The target is 50S ribosomal protein L29.

Target sequence: MEGRTKSISAIASDIAEGFITVNPLFLKKFSEKDLKELRDVLIKKERQIRTEPFPFNEPLLIRKRNMKLQRLHQAMVVIKNFMEGKI

Starting nanobody, numbered sequentially along the chain: QVQLVETGGGLVQPGGSLRLSCTASGFTFDDAYMNWVRQAPGKGLEWLSSIGVFPENTLYADSVKGRFTISRDNAKNTLYLQMNSLQPDDTAVYFCAKSKNYPGPFGMGYWGQGTQVTVSS

Structure prediction before any mutation:
Amino acid sequence: MEGRTKSISAIASDIAEGFITVNPLFLKKFSEKDLKELRDVLIKKERQIRTEPFPFNEPLLIRKRNMKLQRLHQAMVVIKNFMEGKI
Amino acid sequence: QVQLVETGGGLVQPGGSLRLSCTASGFTFDDAYMNWVRQAPGKGLEWLSSIGVFPENTLYADSVKGRFTISRDNAKNTLYLQMNSLQPDDTAVYFCAKSKNYPGPFGMGYWGQGTQVTVSS
Repeated sequence: MEGRTKSISAIASDIAEGFITVNPLFLKKFSEKDLKELRDVLIKKERQIRTEPFPFNEPLLIRKRNMKLQRLHQAMVVIKNFMEGKI
Repeated sequence: QVQLVETGGGLVQPGGSLRLSCTASGFTFDDAYMNWVRQAPGKGLEWLSSIGVFPENTLYADSVKGRFTISRDNAKNTLYLQMNSLQPDDTAVYFCAKSKNYPGPFGMGYWGQGTQVTVSS
């Protein structure tokens, strides 16, 4: 799978930007070790965005920030449920 | 119907500790981004802490970092806030909140009724 040629960090950035959709078919290509690393990098990415100064009075920047956080959250929900055997 | 019920507030002396609990129902707790917020007398709302779907994914306001610990027990649908080294400035009503937009401390759409914490000699 071509996803193995990208760093986990690059994959996490693509998820935040909406270039990669996280689903069970995508995740089954990862080892358990790499899934844990992806989880950890996604958490770090979300934390970095949350700690950035909030762009008050900038509606477009607020929407972009919220969309990234929404994509990261949904990816983490899918990863959690996949790792738990629910999907 | 989303329901959040906070318990564990009370009167405590400066330097003391309390643990707050928030029991959740009406949604899939395990998938939710959860928050603690407080409101001191005559003041606005202050976000304190958030926890994501992985328990290690936590974030704290500078005012409570190092003193407060957020945690969750998904088996019990319960969110916790361990508060240590309490000072009079921590006196407030403490609310449990579920984010309306999954990410971050802004856009919290569902709130509990709150529990009073009073720190006084």

Every structure and binding outcome described here is computed rather than measured.

Problem: What's the verdict on N57E/N101F in the binder?

Solution: Favourable: predicted binding improves, and this variant becomes the reference, the design we build on and compare against. In the CDR2 loop, N57 hydrogen-bonds to target E46 and R50. E57 instead lies against target I43, E46 and M76, despite sharing E46's negative charge. In CDR3, F101 reaches target Q70, where N101 had no steady partner. Binder D30 loses its salt bridge to target K86. Added packing may outweigh the lost polar contacts, but neither replacement can be credited alone.

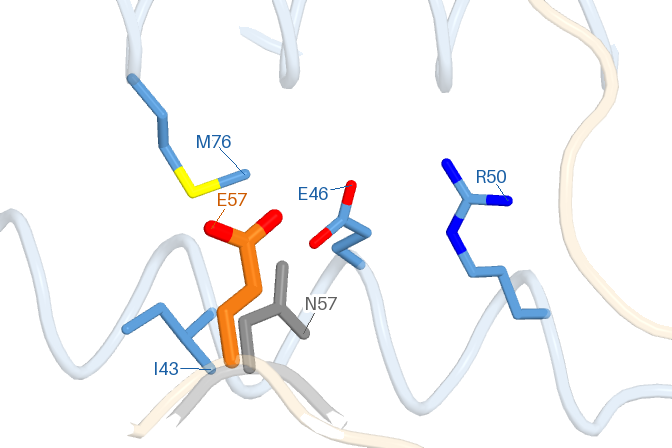
N57E beside target I43, E46, R50 and M76, with the old side chain gray, the new one orange and target residues blue. These views use one predicted model apiece and draw its polar contacts as dashes; only those that persist from model to model count as bonds in the text.

Problem: Rank F54M/P103W against the reference: which binds more strongly?

Solution: The reference, by a wide predicted margin. Binder F54, in CDR2, sits among target R39, I43, M76, I79 and K80, and methionine loses M76. In CDR3, W103 gains target N66, L69 and Q70, while binder D31 slips off target V77. A flexible chain may fill the greasy patch less well than a ring, though the tryptophan could also be responsible.

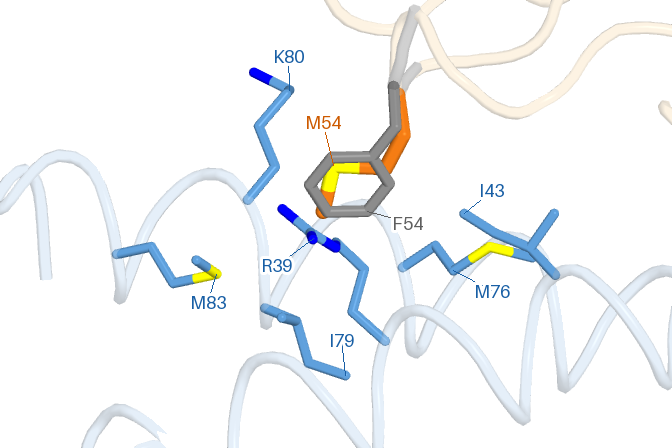
F54M among target R39, I43, M76, I79 and K80.

Problem: Hypothetically, would Y33W/P103D make binding worse or better?

Solution: Far worse, the prediction says. Binder Y33, in CDR1, rests against target R50 and hydrogen-bonds to it, whereas P103 has no lasting contact. Tryptophan is bulkier and lacks tyrosine's hydroxyl, which may spoil that pairing. The variant has no reliable placement on the target, so its new contacts are unknown.

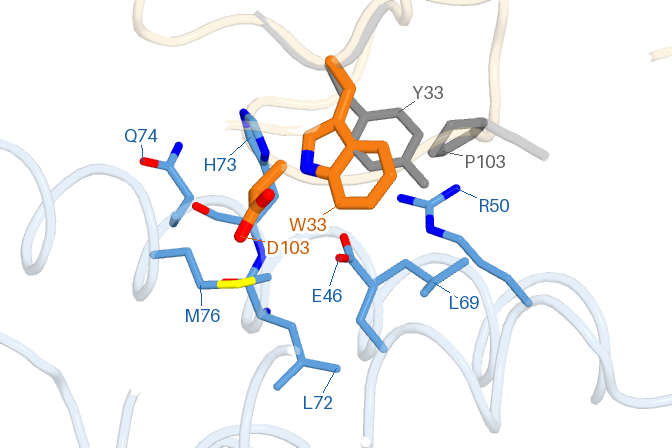
Y33W/P103D laid onto the earlier pose, near target E46, R50, L69 and H73.

Problem: Does E57Y/S99D/F101K/G104D reduce binding?

Solution: Yes, modelled binding falls steeply. Y57 trades target M76 for R47, and K101 meets target N66 where F101 met Q70. D99 only grazes target R50, D104 puts a charge against the target's F54 ring, and the binder's own F54 loses target I79. Poorer hydrophobic matching is plausible, but the replacements cannot be separated.

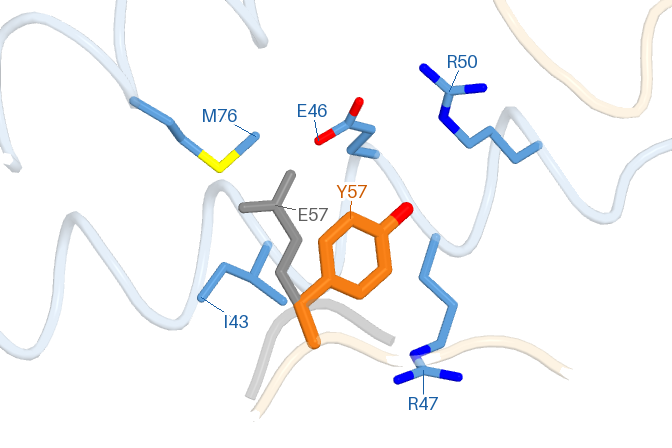
E57Y with target I43, E46, R47, R50 and M76.

Problem: Our budget covers only variants that improve binding. Does P103E qualify?

Solution: It does; predicted binding goes up, and this is the new reference. P103 had no steady contact, and E103 merely brushes target N66, which explains little. Binder P105 now settles against target F54, so the benefit may come from a shift in the loop.

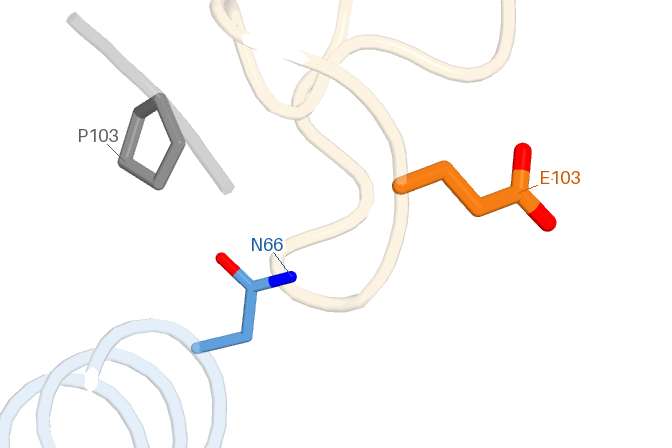
P103E near target N66, with the old binder laid onto the new pose.

Problem: If you tried Y33G/Y102Q, what would you anticipate?

Solution: A large decline in computed binding, with no dependable pose. Glycine removes the ring and hydroxyl that binder Y33 offers target R50. Glutamine replaces binder Y102, which lay against target Q70 and bonded through its backbone to N66. Suspicion again falls on losing Y33, though it is not changed alone.

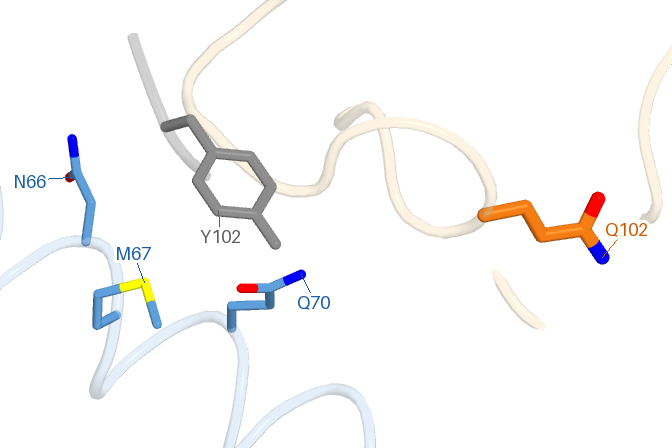
Y102Q laid onto the earlier pose, beside target N66, M67 and Q70.

Problem: What's the verdict on E57L?

Solution: Unfavourable, with weaker predicted binding. Leucine removes the like-charge pairing with target E46 and still touches I43 and E46, but exchanges M76 for R47. Next door, binder E56 loses its salt bridge to target R39, and binder D30 loses its backbone hydrogen bond to target K80. Relieving an apparent repulsion may cost more than it gains when surrounding contacts shift.

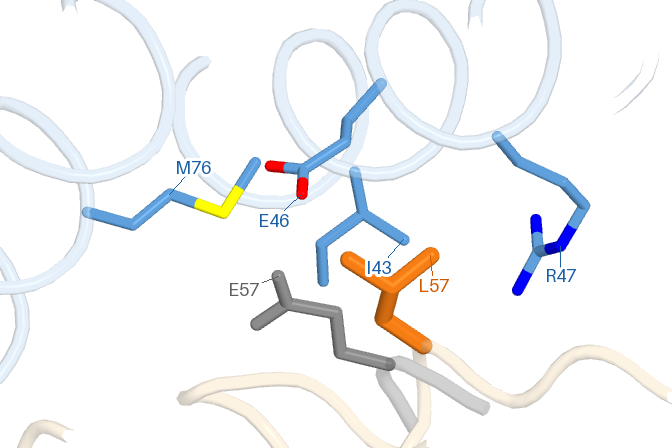
E57L with target I43, E46, R47 and M76.

Problem: Which binds more strongly, D31Y or the reference?

Solution: The reference is predicted to. In CDR1, binder D31 forms a salt bridge with target K80. Tyrosine keeps the backbone bond to target H73 and the contact with V77, and adds a hydrogen bond to N81, but it cannot pair charges. Binder D30, V53 and L59 also lose contacts. The acid seems to suit this spot better than the larger ring.

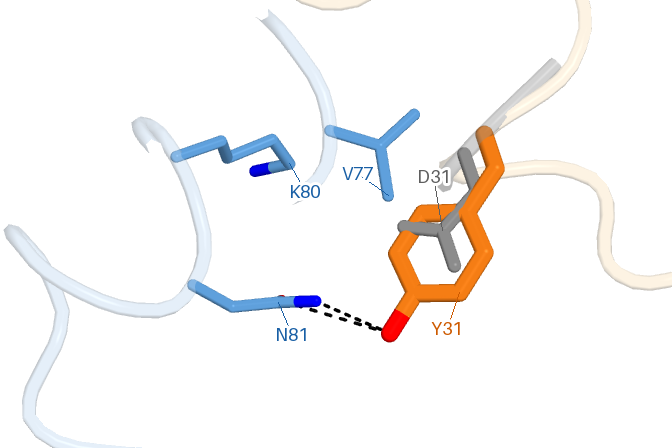
D31Y beside target V77, K80 and N81.

Problem: Would S99D/E103P/G104Y/M108P make this a worse binder or a better one?

Solution: Better, by prediction, and all four replacements enter the reference. G104 hardly reached target F54; Y104 packs against it and makes a backbone hydrogen bond to target R65. The restored P103 now leans on target R50, while D99 and P108 have no steady partners. Ring-on-ring packing is an attractive explanation, though unproven. Notice that undoing an earlier gain, P103E, can be part of an improvement when the neighbours change too.

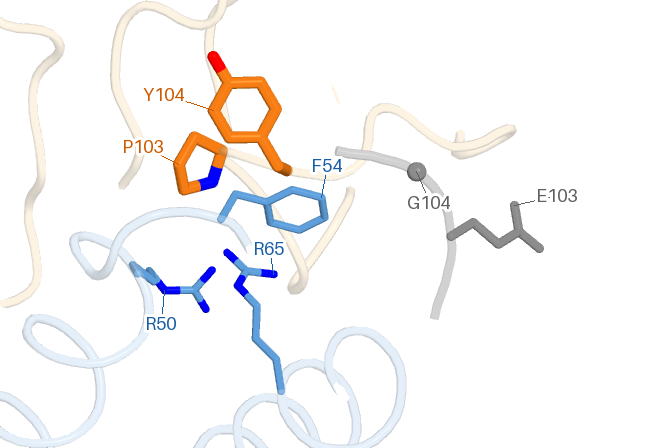
G104Y/E103P near target R50, F54 and R65, with the old binder laid onto the new pose.

Problem: Does D30A reduce binding?

Solution: No, predicted binding holds about level, and the reference stays. Alanine keeps the backbone hydrogen bond to target K80 but gives up the salt bridge to K86, and binder P105 leaves target F54. That bridge appears dispensable, as charge pairs open to water often are.

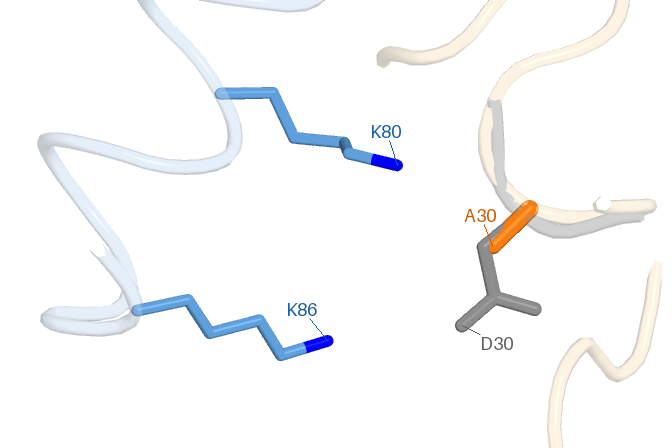
D30A with target K80 and K86.

Problem: If we can afford only improvements, does P105T make the cut?

Solution: It doesn't; computed binding goes down. Binder P105 rests on target F54, whereas threonine only skims target R65 and N66. Proline offers a nonpolar ring and restricts the backbone, and either property could matter here.

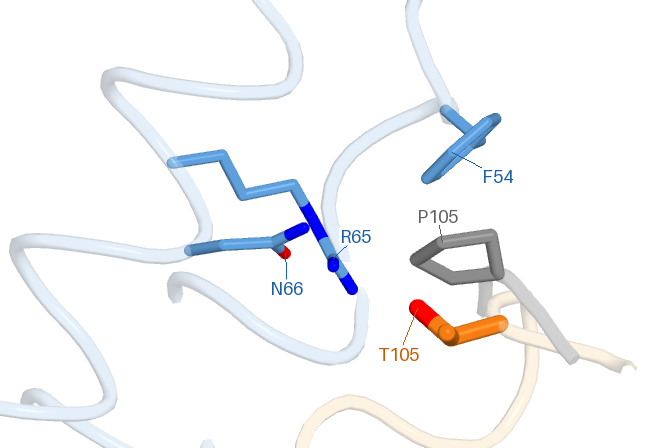
P105T near target F54, R65 and N66.

Problem: What outcome would you expect from D31A/T58N/L59T/Y102F?

Solution: A steep predicted decline. A31 loses the salt bridge to target K80, and N58 loses the backbone bond to target R47. L59 spanned target R47, R50 and T51, but the shorter threonine scarcely reaches R47. F102 keeps its backbone bond to target R50, while binder F54 trades target I43 for M83. Several losses probably add up.

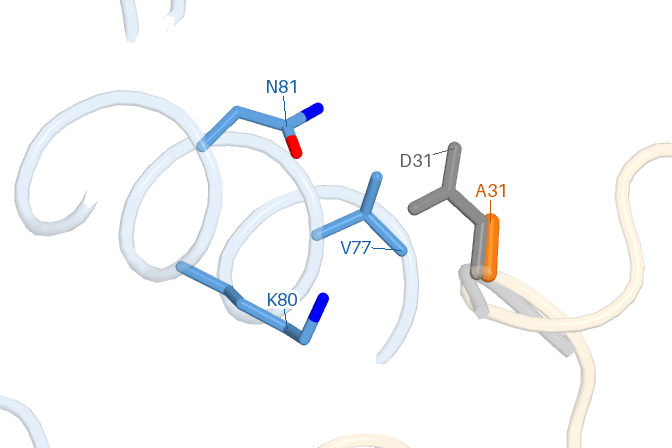
D31A beside target V77, K80 and N81.

Problem: What's the verdict on Y33A/E56M/E57Y/Y104D?

Solution: Very unfavourable, with far weaker predicted binding and no trustworthy pose. The variant removes the tyrosines that meet target R50 and F54, the charge that pairs with target R39, and the glutamate lying against target I43, E46 and M76. Any of these could contribute.

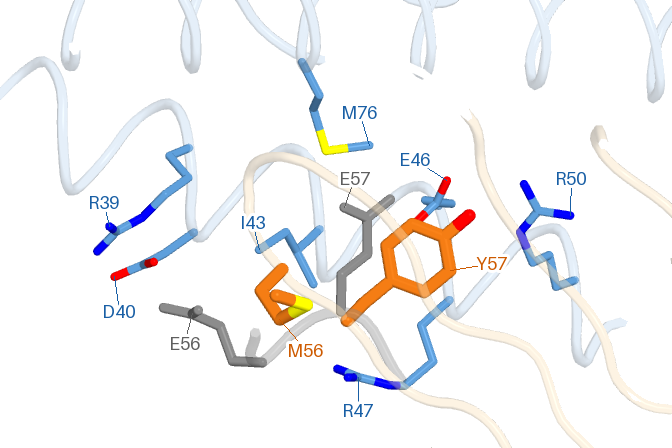
E57Y/E56M laid onto the earlier pose, near target R39, D40, I43 and E46.

Problem: Rank D30E/E56D/E57N/K100L against the reference: which is stronger?

Solution: The reference, as modelled. E30 pairs with target K80 and K86 but approaches the like-charged E84. The shorter D56 keeps its bridge to target R39 yet loses I43 and R47. N57 hydrogen-bonds to target E46 but loses M76, and L100 gives up the lysine's packing on target Q70 and H73. Long charged side chains may matter for their reach as well as their charge.

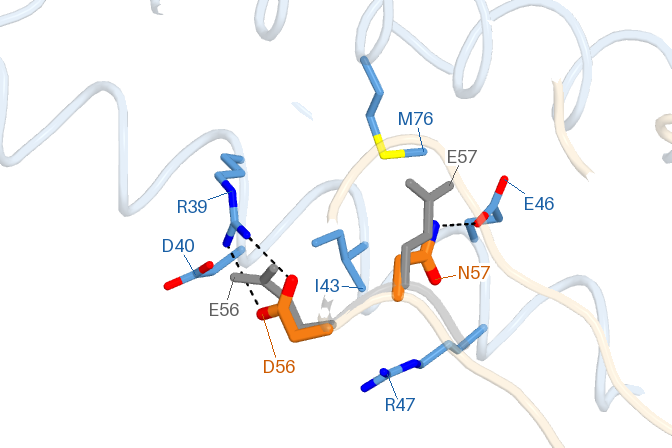
E56D/E57N with target R39, I43, E46, R47 and M76.

Problem: Suppose we make F54W/T58Q/K100L/Y102D: is binding worse or better?

Solution: Much worse in the prediction, which cannot place the binder with confidence. Tryptophan may be too large for binder F54's site between target I43, M76 and I79. The other replacements could disturb backbone bonds from binder T58 to target R47, and from binder K100 and Y102 to target R50. Without a pose, these remain guesses.

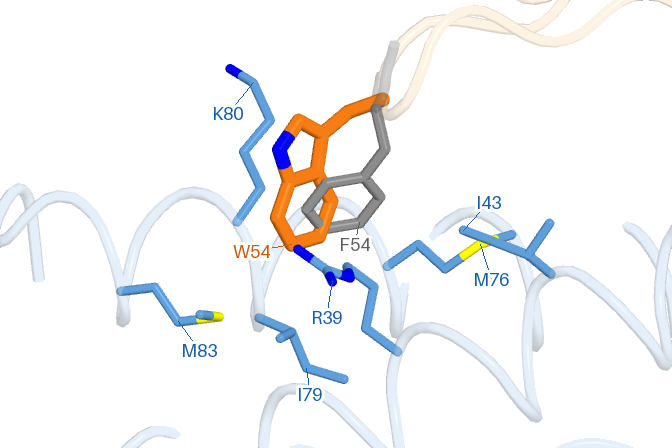
F54W among target R39, I43, M76, I79 and K80.

Problem: Does F54D/F101Y weaken binding?

Solution: Yes, predicted binding drops sharply, and no convincing pose emerges. Aspartate would bring a small, charged group to the largely nonpolar site of binder F54, which seems the likelier cause. Still, binder F101 lies against target N66 and L69 in the reference, and an added hydroxyl there is not tested separately.

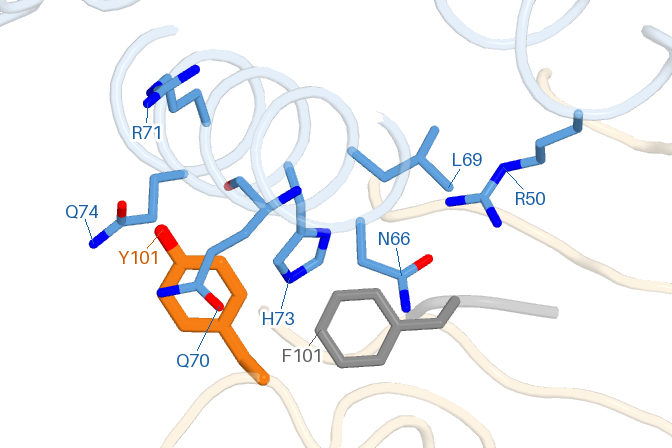
F101Y laid onto the earlier pose, near target N66, L69, Q70 and H73.

Problem: With funds only for stronger binders, does V53I qualify?

Solution: It doesn't; computed binding falls a long way. In CDR2, isoleucine touches the same target residues as valine: M76, V77 and K80. However, binder F54 loses target I79, and binder E57 stops packing against target E46. The extra carbon may nudge the loop out of a snug fit, although the contacts only partly explain so large an effect.

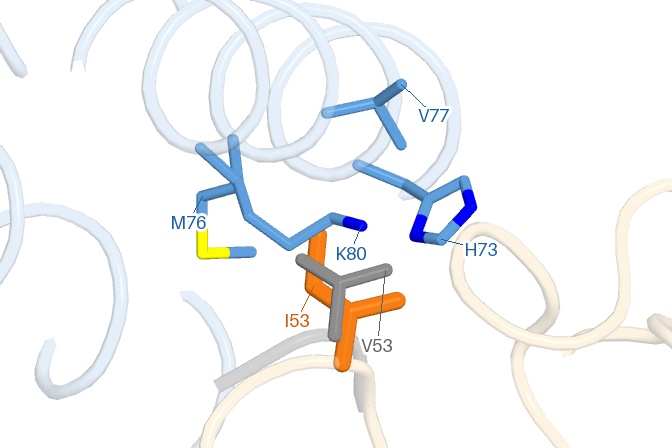
V53I beside target H73, M76, V77 and K80.

The best design overall is the reference left by S99D/E103P/G104Y/M108P. It differs from the start by N57E/S99D/N101F/G104Y/M108P and is predicted to bind far better, with a confidently modelled interface.

Final sequence: QVQLVETGGGLVQPGGSLRLSCTASGFTFDDAYMNWVRQAPGKGLEWLSSIGVFPEETLYADSVKGRFTISRDNAKNTLYLQMNSLQPDDTAVYFCAKDKFYPYPFGPGYWGQGTQVTVSS

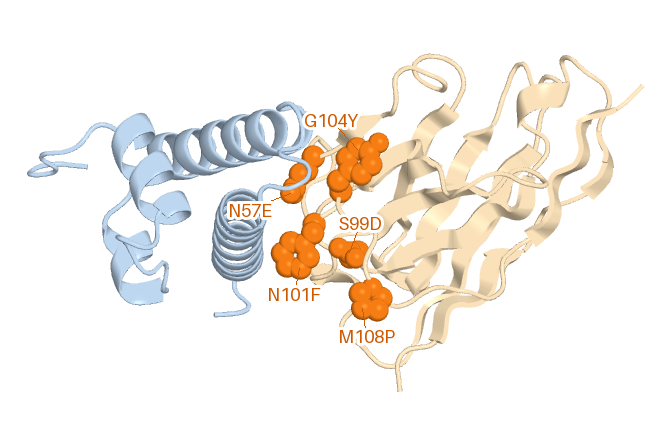
The final complex, with the target pale blue, the binder pale orange and side chains that differ from the start as orange spheres.

So what does this target want? On its helical patch around I43, M76, V77 and I79, the predictions favour a close hydrophobic fit, with valine at binder position 53 and phenylalanine at 54. Around that patch they favour binder D31 paired with target K80, and glutamate over leucine at binder position 57. Binder Y33 on target R50, E56 reaching target R39 and L59 across target R47, R50 and T51 also look worth keeping, though, like binder F54, they are only changed in combination.

In CDR3, the favoured design sets K100 against target Q70 and H73, F101 against target N66 and L69, and the rings of Y104 and P105 against target F54. Binder position 30 tolerates losing its charge. The predictions argue against extra bulk at binder position 53, removing the acid at 31 or the proline at 105 and, less certainly, swapping the rings at 33 and 54 for anything larger or smaller.